User: How can a binder grip a site that mixes exposed strand backbone, greasy side chains and charges? The target is a DUF4926 domain-containing protein from an Acidobacteriota bacterium.

Target sequence: MEIPSKVSIFNKTLEMKGKPGMLIAVNDTGGYYEVVMEVQQRNHTVLFPIGETVVIFNEAVPTIAADFEVER

Starting minibinder, 74 residues: SRSISRRFVRRAQRLAYRLKREAKEEGAAEVDVYLIPDRELIEEGRLTVYVEAYDENGNQIGVIEVEVPAEEPQ

Co-folded model of the target and the binder:
């Protein structure tokens, strides 16, 4: 399990049913996940309480060197 | 500086849920809510509930930001 990682977020209270995001931190002391999501066409760090949020990992971001190499 | 706690995040989530339901009662077809920290710096442990309301066609009909009251240290 790697961070950052593409994830799908499920949270019953907020009615979030598989919303995509990028998990960038797990704060066990504060009891929350930090997930980057697009809000109003900008990336925001969004917090989700551990224990009420199900995080499904889609895999760590694979090597994307080819995409960087296409930069022209 | 104050840190964000589990109790604070859960309280923010309850506020977000209430705001979502109120927006739907006022006519929104879809409402998205997000808990967004105000600052990246460690001097403030504040959260804002960001509420986006949409009509049946997916047009945004409202955006509000509500700061979650901080808990006082004991």
């Amino acid at each position: 399990m790697e961070i950052p990682s593409k994830v799908s977020i499920f949270n019953k209270t907020l009615e979030m049913k598989g919303k995509p995001g990028m998990l960038i931190a797990v704060n066990d002391t504060g009891g929350y996940y930090e997930v980057v999501m697009e809000v109003q066409q900008r990336n925001h760090t969004v917090l989700f309480p551990i224990g009420e949020t199900v995080v499904i990992f889609n895999e760590a971001v694979p090597t994307i060197a080819a995409d960087f190499e296409v930069e022209r | 500086s104050r840190s964000i706690s589990r109790r604070f995040v859960r309280r923010a989530q309850r506020l977000a849920y209430r705001l979502k339901r109120e927006a739907k009662e006022e006519g929104a077809a879809e409402v998205d809510v997000y808990l967004i920290p105000d600052r990246e710096l460690i001097e403030e442990g504040r959260l804002t509930v960001y509420v986006e309301a949409y009509d049946e066609n997916g047009n945004q009909i409202g955006v509000i930001e509500v700061e979650v009251p901080a808990e006082e240290p004991q």

Model: It has to cover nonpolar surface while giving buried polar groups partners to replace the water they lose. Every structure and binding effect here is a model prediction, not an experimental finding.

User: Each step edits the baseline, meaning the best binder so far. Does R10K+E52Y bind more or less avidly than the starting design?

Model: About equally avidly, by prediction, so the baseline stays. On the binder's helix, K10 gives up arginine's salt bridge to target E52. On its second strand, Y52 trades a hydrogen bond to target Q40 for contact with target V39. Losses and gains may cancel.

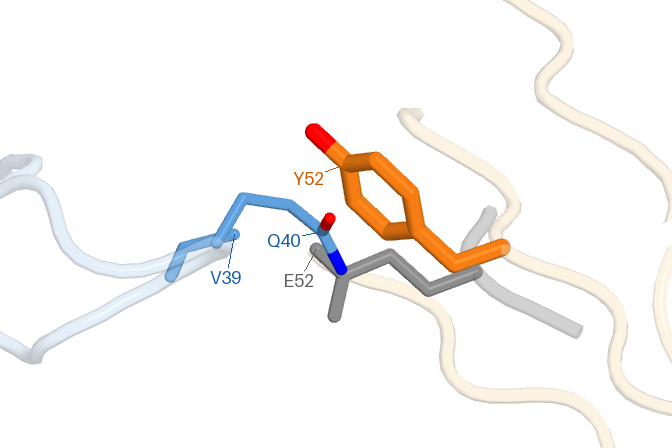
E52Y beside target V39 and Q40, with the old side chain gray, the new one orange and target residues blue. These views use one predicted model apiece and draw its polar contacts as dashes; a bond that most other predictions lack is treated as absent in the text.

User: Rate V33L+P37A as a modification to binding.

Model: Beneficial, the prediction says, and both edits enter the baseline. Binder L33, on the first strand, gains a backbone hydrogen bond with target L14, and binder A37, in the following loop, gains one with target T45. Alanine has the amide hydrogen that proline lacks, which may help, though neither edit is tested alone.

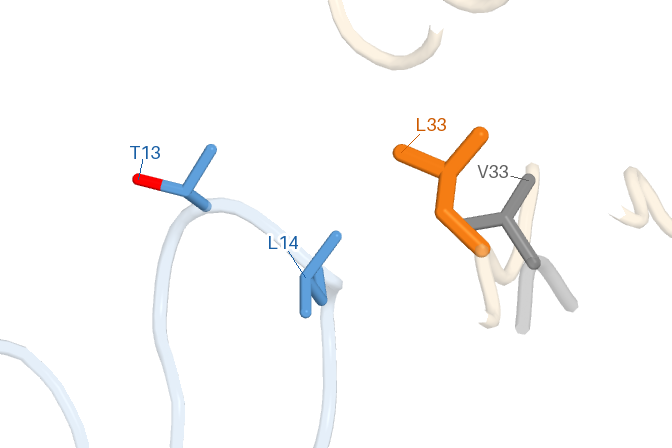
V33L beside target T13 and L14.

User: Should V9A+K20A bind worse than the baseline?

Model: Yes, it is predicted to bind worse and is dropped. On the binder's helix, A9 only grazes target Y32, and A20 loses lysine's packing and salt bridge with target E15. Alanine seems too short to do either job.

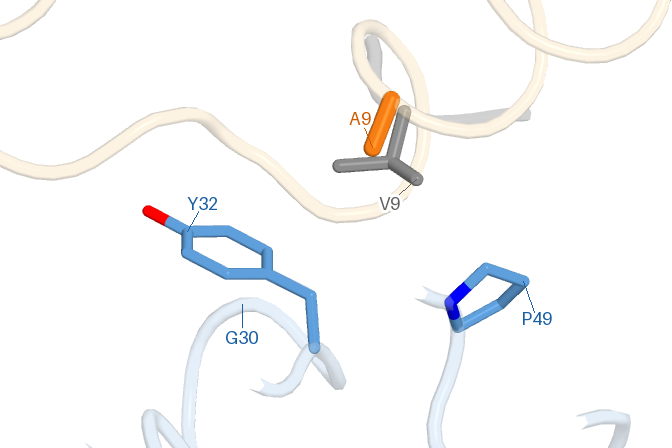
V9A beside target G30, Y32 and P49.

User: Classify I4L+L33M as affinity-enhancing, affinity-reducing or neutral.

Model: Neutral in the model, so neither edit is kept. Binder loop residue 4 still lies against target Y32, and binder strand residue 33 against target L14, with their hydrogen bonds intact. Both positions appear to accept similar nonpolar side chains.

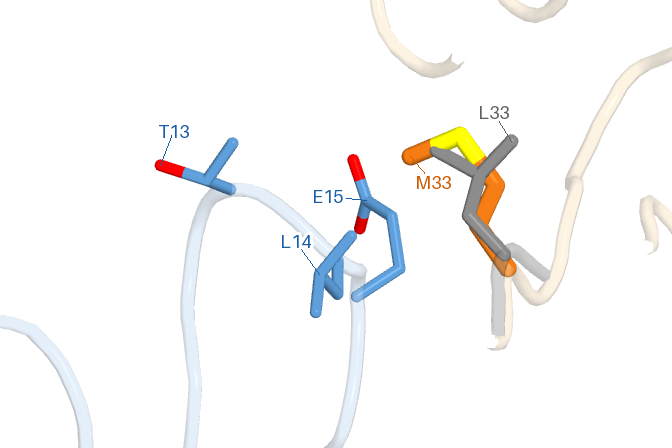
L33M beside target T13, L14 and E15.

User: Does D32V+L35I bind more or less avidly?

Model: More avidly, by prediction, making it the baseline. On the binder's first strand, V32 covers target M16 as aspartate did, but without a charge against that nonpolar side chain. Binder I35 keeps its backbone bond to target L47 and shifts its packing from target L14 to that same leucine. Both new residues are beta-branched, which may favor the strand.

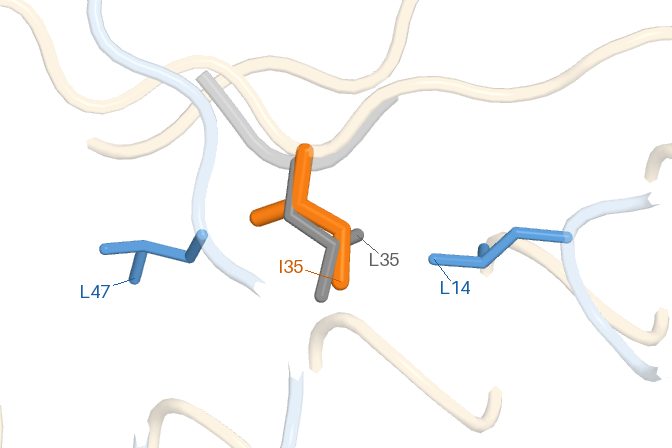
L35I beside target L14 and L47.

User: How does E30L+D38S rate?

Model: Harmful to predicted binding, so it is discarded. Binder loop residue D38 hydrogen-bonds to target H44 and the backbone of target T45, whereas serine holds neither. Binder strand residue 30 sheds a repulsion with target E15 and now rests against it, but loses a salt bridge to target K17.

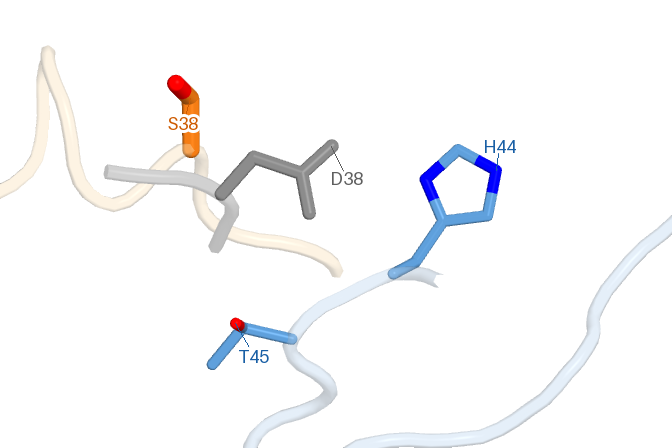
D38S beside target H44 and T45.

User: In deciding what to keep, should we expect R2Y+K20E to bind worse?

Model: Yes, it is expected to bind worse than the baseline, which stands. The helix edit replaces a salt bridge to target E15 with two neighboring negative charges, a plausible cause. Binder loop residue 2 goes from brushing target Y32 to having no lasting contact.

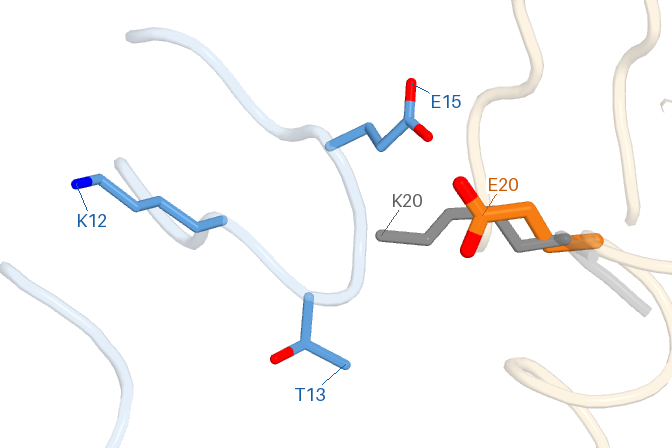
K20E beside target K12, T13 and E15.

User: Classify the effect of K24Y+Y50L on affinity.

Model: Affinity-enhancing, as modelled, and both edits carry forward. On the binder's helix, Y24 hydrogen-bonds to target E15 in place of a salt bridge. On its second strand, L50 covers target V39 and Q40 as tyrosine did. Elsewhere, binder V9 gains packing with target L47, and binder E52 with target Q40, suggesting a closer overall fit.

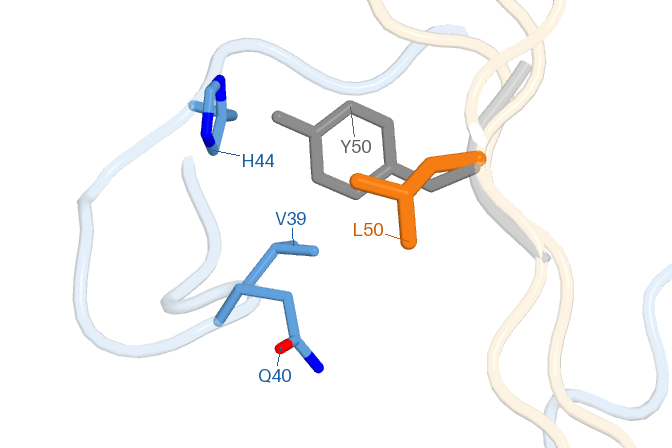
Y50L beside target V39, Q40 and H44.

User: Is F8W+Q13L a more or less avid binder?

Model: About equally avid in the prediction, so the baseline holds. On the binder's helix, L13 stays against target P49 but cannot make glutamine's hydrogen bond to target E52. Binder residue 8 has no stable contact with the target with either ring.

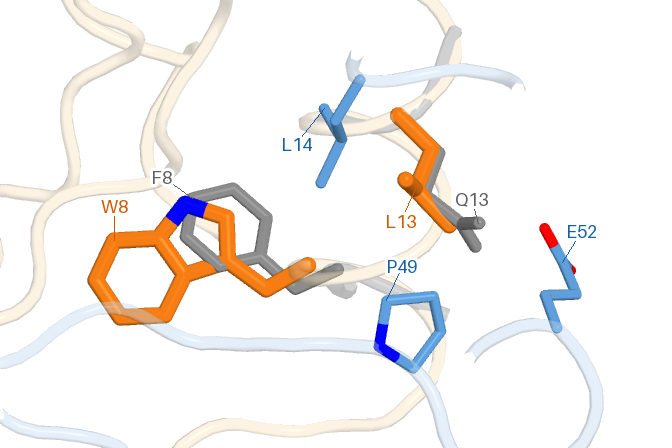
Q13L and F8W with target L14, P49 and E52.

User: Rate I36T+D38E for binding.

Model: Harmful, the model suggests, and it is not kept. Binder strand residue T36 only skims target H44, where isoleucine was seated. The longer binder E38 forms a salt bridge with target R42 but abandons target H44 and T45. Keeping the charge apparently does not preserve the loop's hydrogen bonds.

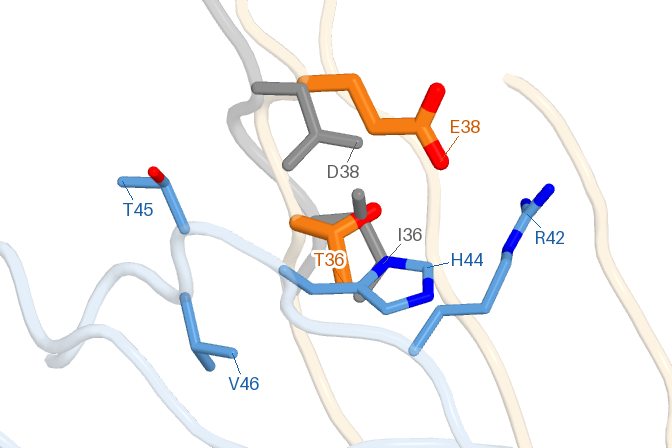
I36T and D38E with target R42, H44, T45 and V46.

User: Would Q13L+Q60E bind worse than the baseline?

Model: No, predicted binding is about the same, and the baseline is unchanged. Binder L13 again forgoes the hydrogen bond to target E52. Binder loop residue E60 keeps one with target Q40, whose amide can donate to either glutamine or glutamate.

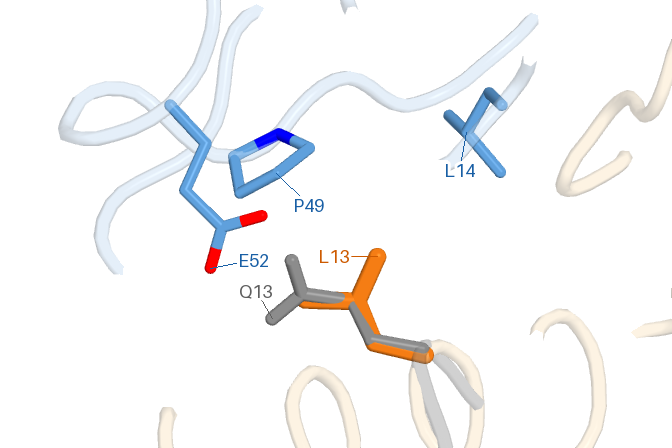
Q13L beside target L14, P49 and E52.

User: Is F8W+E30R affinity-enhancing, affinity-reducing or neutral?

Model: Neutral, as computed, so it is set aside. Binder W8 again finds no firm partner. Binder E30 has no lasting contact in this baseline, and arginine there brings a positive charge near target K17, with no evident net cost.

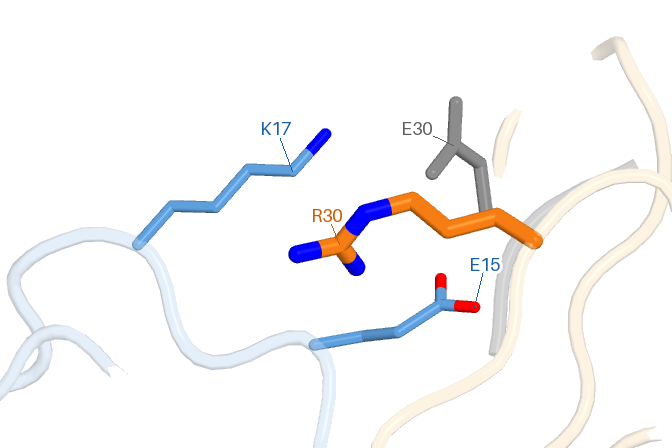
E30R beside target E15 and K17.

User: Does R10M+Q13L bind less or more avidly?

Model: About equally, by prediction, and neither helix edit is adopted. Binder residue 10 has no stable target partner before or after. Binder L13 touches target L14 and P49, perhaps offsetting its lost hydrogen bond to target E52.

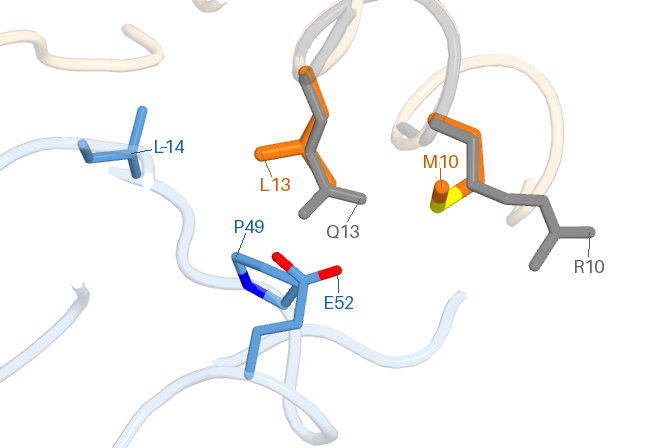
Q13L and R10M with target L14, P49 and E52.

User: How would you rate V9T+I35R?

Model: Very harmful to predicted binding, so it is rejected. Binder V9 nestles among target Y32, L47 and P49, while the more polar threonine retains only the tyrosine. Binder R35 keeps the backbone pairing with target L47 and adds a hydrogen bond, but loses isoleucine's packing there. Placing polar and charged groups in this greasy patch is probably costly.

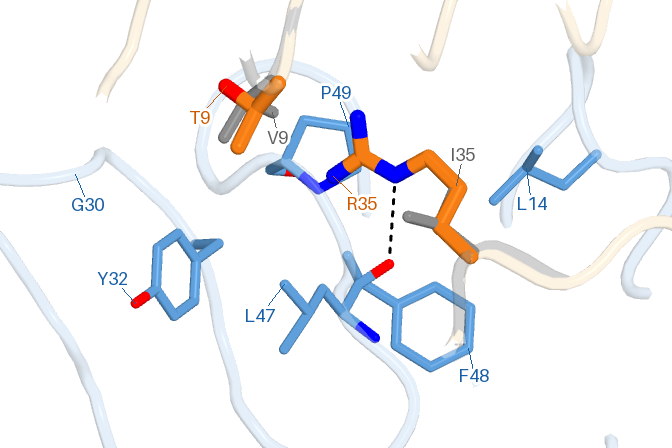
I35R and V9T with target L14, Y32, L47 and P49.

User: Should A16M+E52D bind worse than the baseline?

Model: Yes, far worse in the model, and it is dropped. Binder helix residue M16 presses against target L14, which alanine scarcely reaches. Binder D52 keeps the hydrogen bond to target Q40 but loses the packing. Binder V9 also parts from target L47 and P49, so methionine may wedge the helix away, though the shorter acid could contribute.

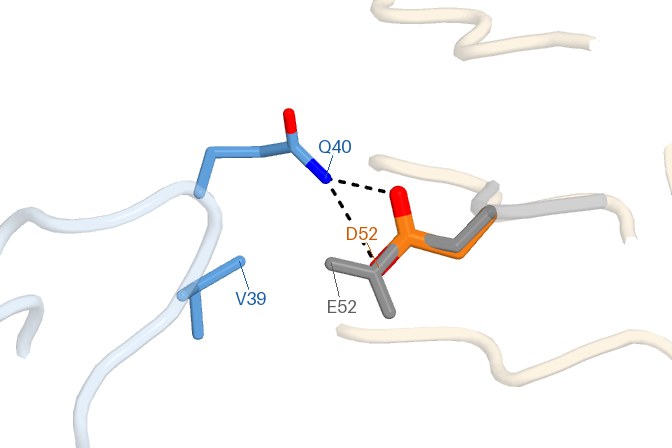
E52D beside target V39 and Q40.

User: Classify V9A+L33F by affinity.

Model: Strongly affinity-reducing, by prediction, so the baseline stays. Binder A9 loses valine's hold on target Y32, L47 and P49, probably leaving a gap. Binder F33 retains leucine's contacts with target L14, although its bulk may also disturb the fit.

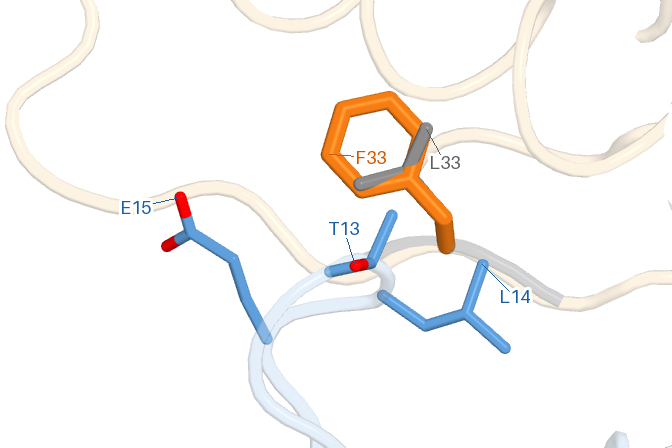
L33F beside target T13, L14 and E15.

User: Does Q13L+L50F bind more or less avidly?

Model: About equally avidly, as modelled, and it is not carried forward. Binder L13 again exchanges its bond to target E52 for contact with target L14. Binder F50 covers target V39 and Q40 as leucine does, so the ring seems to add little.

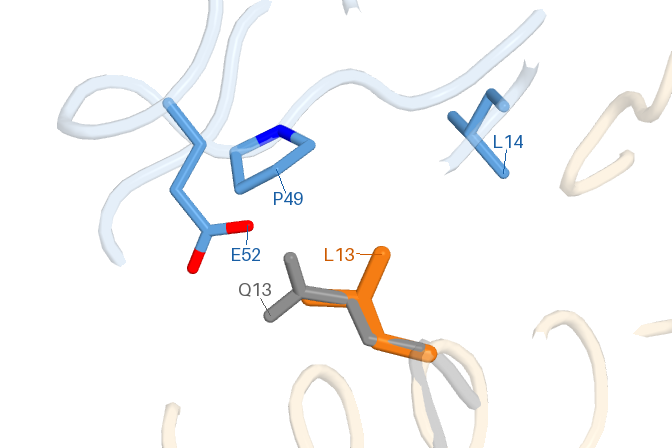
Q13L beside target L14, P49 and E52.

User: Rate V31R+D38Y as a modification to binding.

Model: Very harmful, the prediction indicates, and it is discarded. In the baseline, binder strand residue V31 lightly touches target E15, and binder D38 holds target H44 and T45. The variant cannot be placed reliably on the target, so no new contacts are available to explain the result.

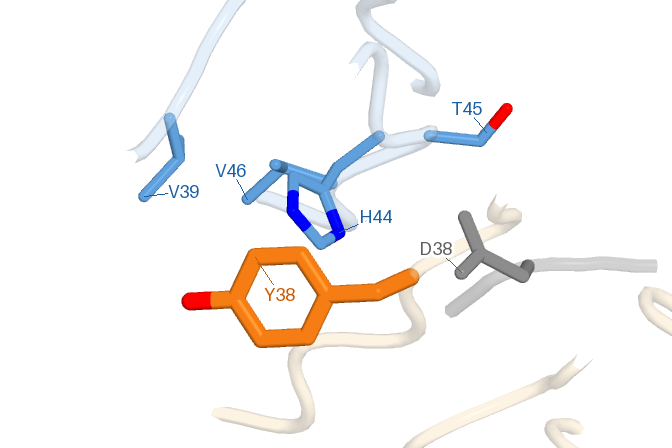
D38Y with target V39, H44, T45 and V46.

User: Which design is best overall?

Model: The one carrying K24Y+D32V+V33L+L35I+P37A+Y50L. It is predicted to bind far better than the start, and its interface is modelled with confidence.

Final sequence: SRSISRRFVRRAQRLAYRLKREAYEEGAAEVVLYIIADRELIEEGRLTVLVEAYDENGNQIGVIEVEVPAEEPQ

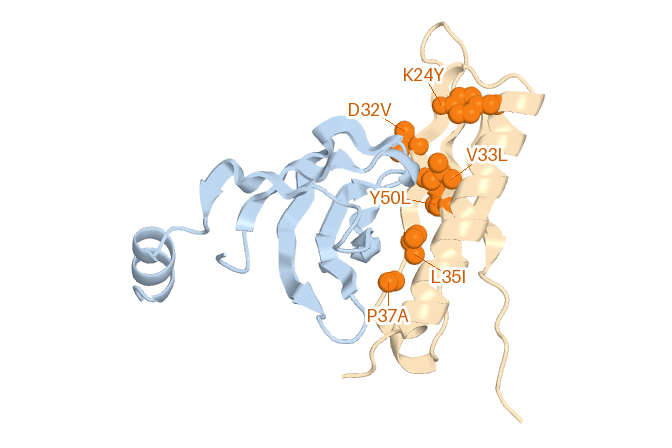
The final complex, with the target pale blue, the binder pale orange and side chains that differ from the start as orange spheres.

User: What does this target want from a binder?

Model: The predictions favor backbone pairing surrounded by fitted nonpolar side chains. Binder L33, I35 and A37 bond to the backbones of target L14, L47 and T45, respectively. That stretch of the binder suits valine at 32, leucine or methionine at 33, isoleucine at 35 and 36, and alanine at 37. Binder V9 fills the patch formed by target Y32, L47 and P49, while binder Y34 and a leucine or phenylalanine at 50 cover target V39.

Among polar contacts, the predictions favor binder K20 and Y24 facing target E15, binder D38 at target H44 and T45, and binder E52 at target Q40. Binder positions 8, 10 and 13 look tolerant of the replacements tried.

Because every step pairs two edits, blame for any single one is an inference. Still, the predictions argue against shrinking binder V9, putting polar or charged groups at binder positions 9 and 35, removing or reversing the charge of binder K20, replacing binder D38, or combining bulk at binder position 16 with a shorter acid at 52.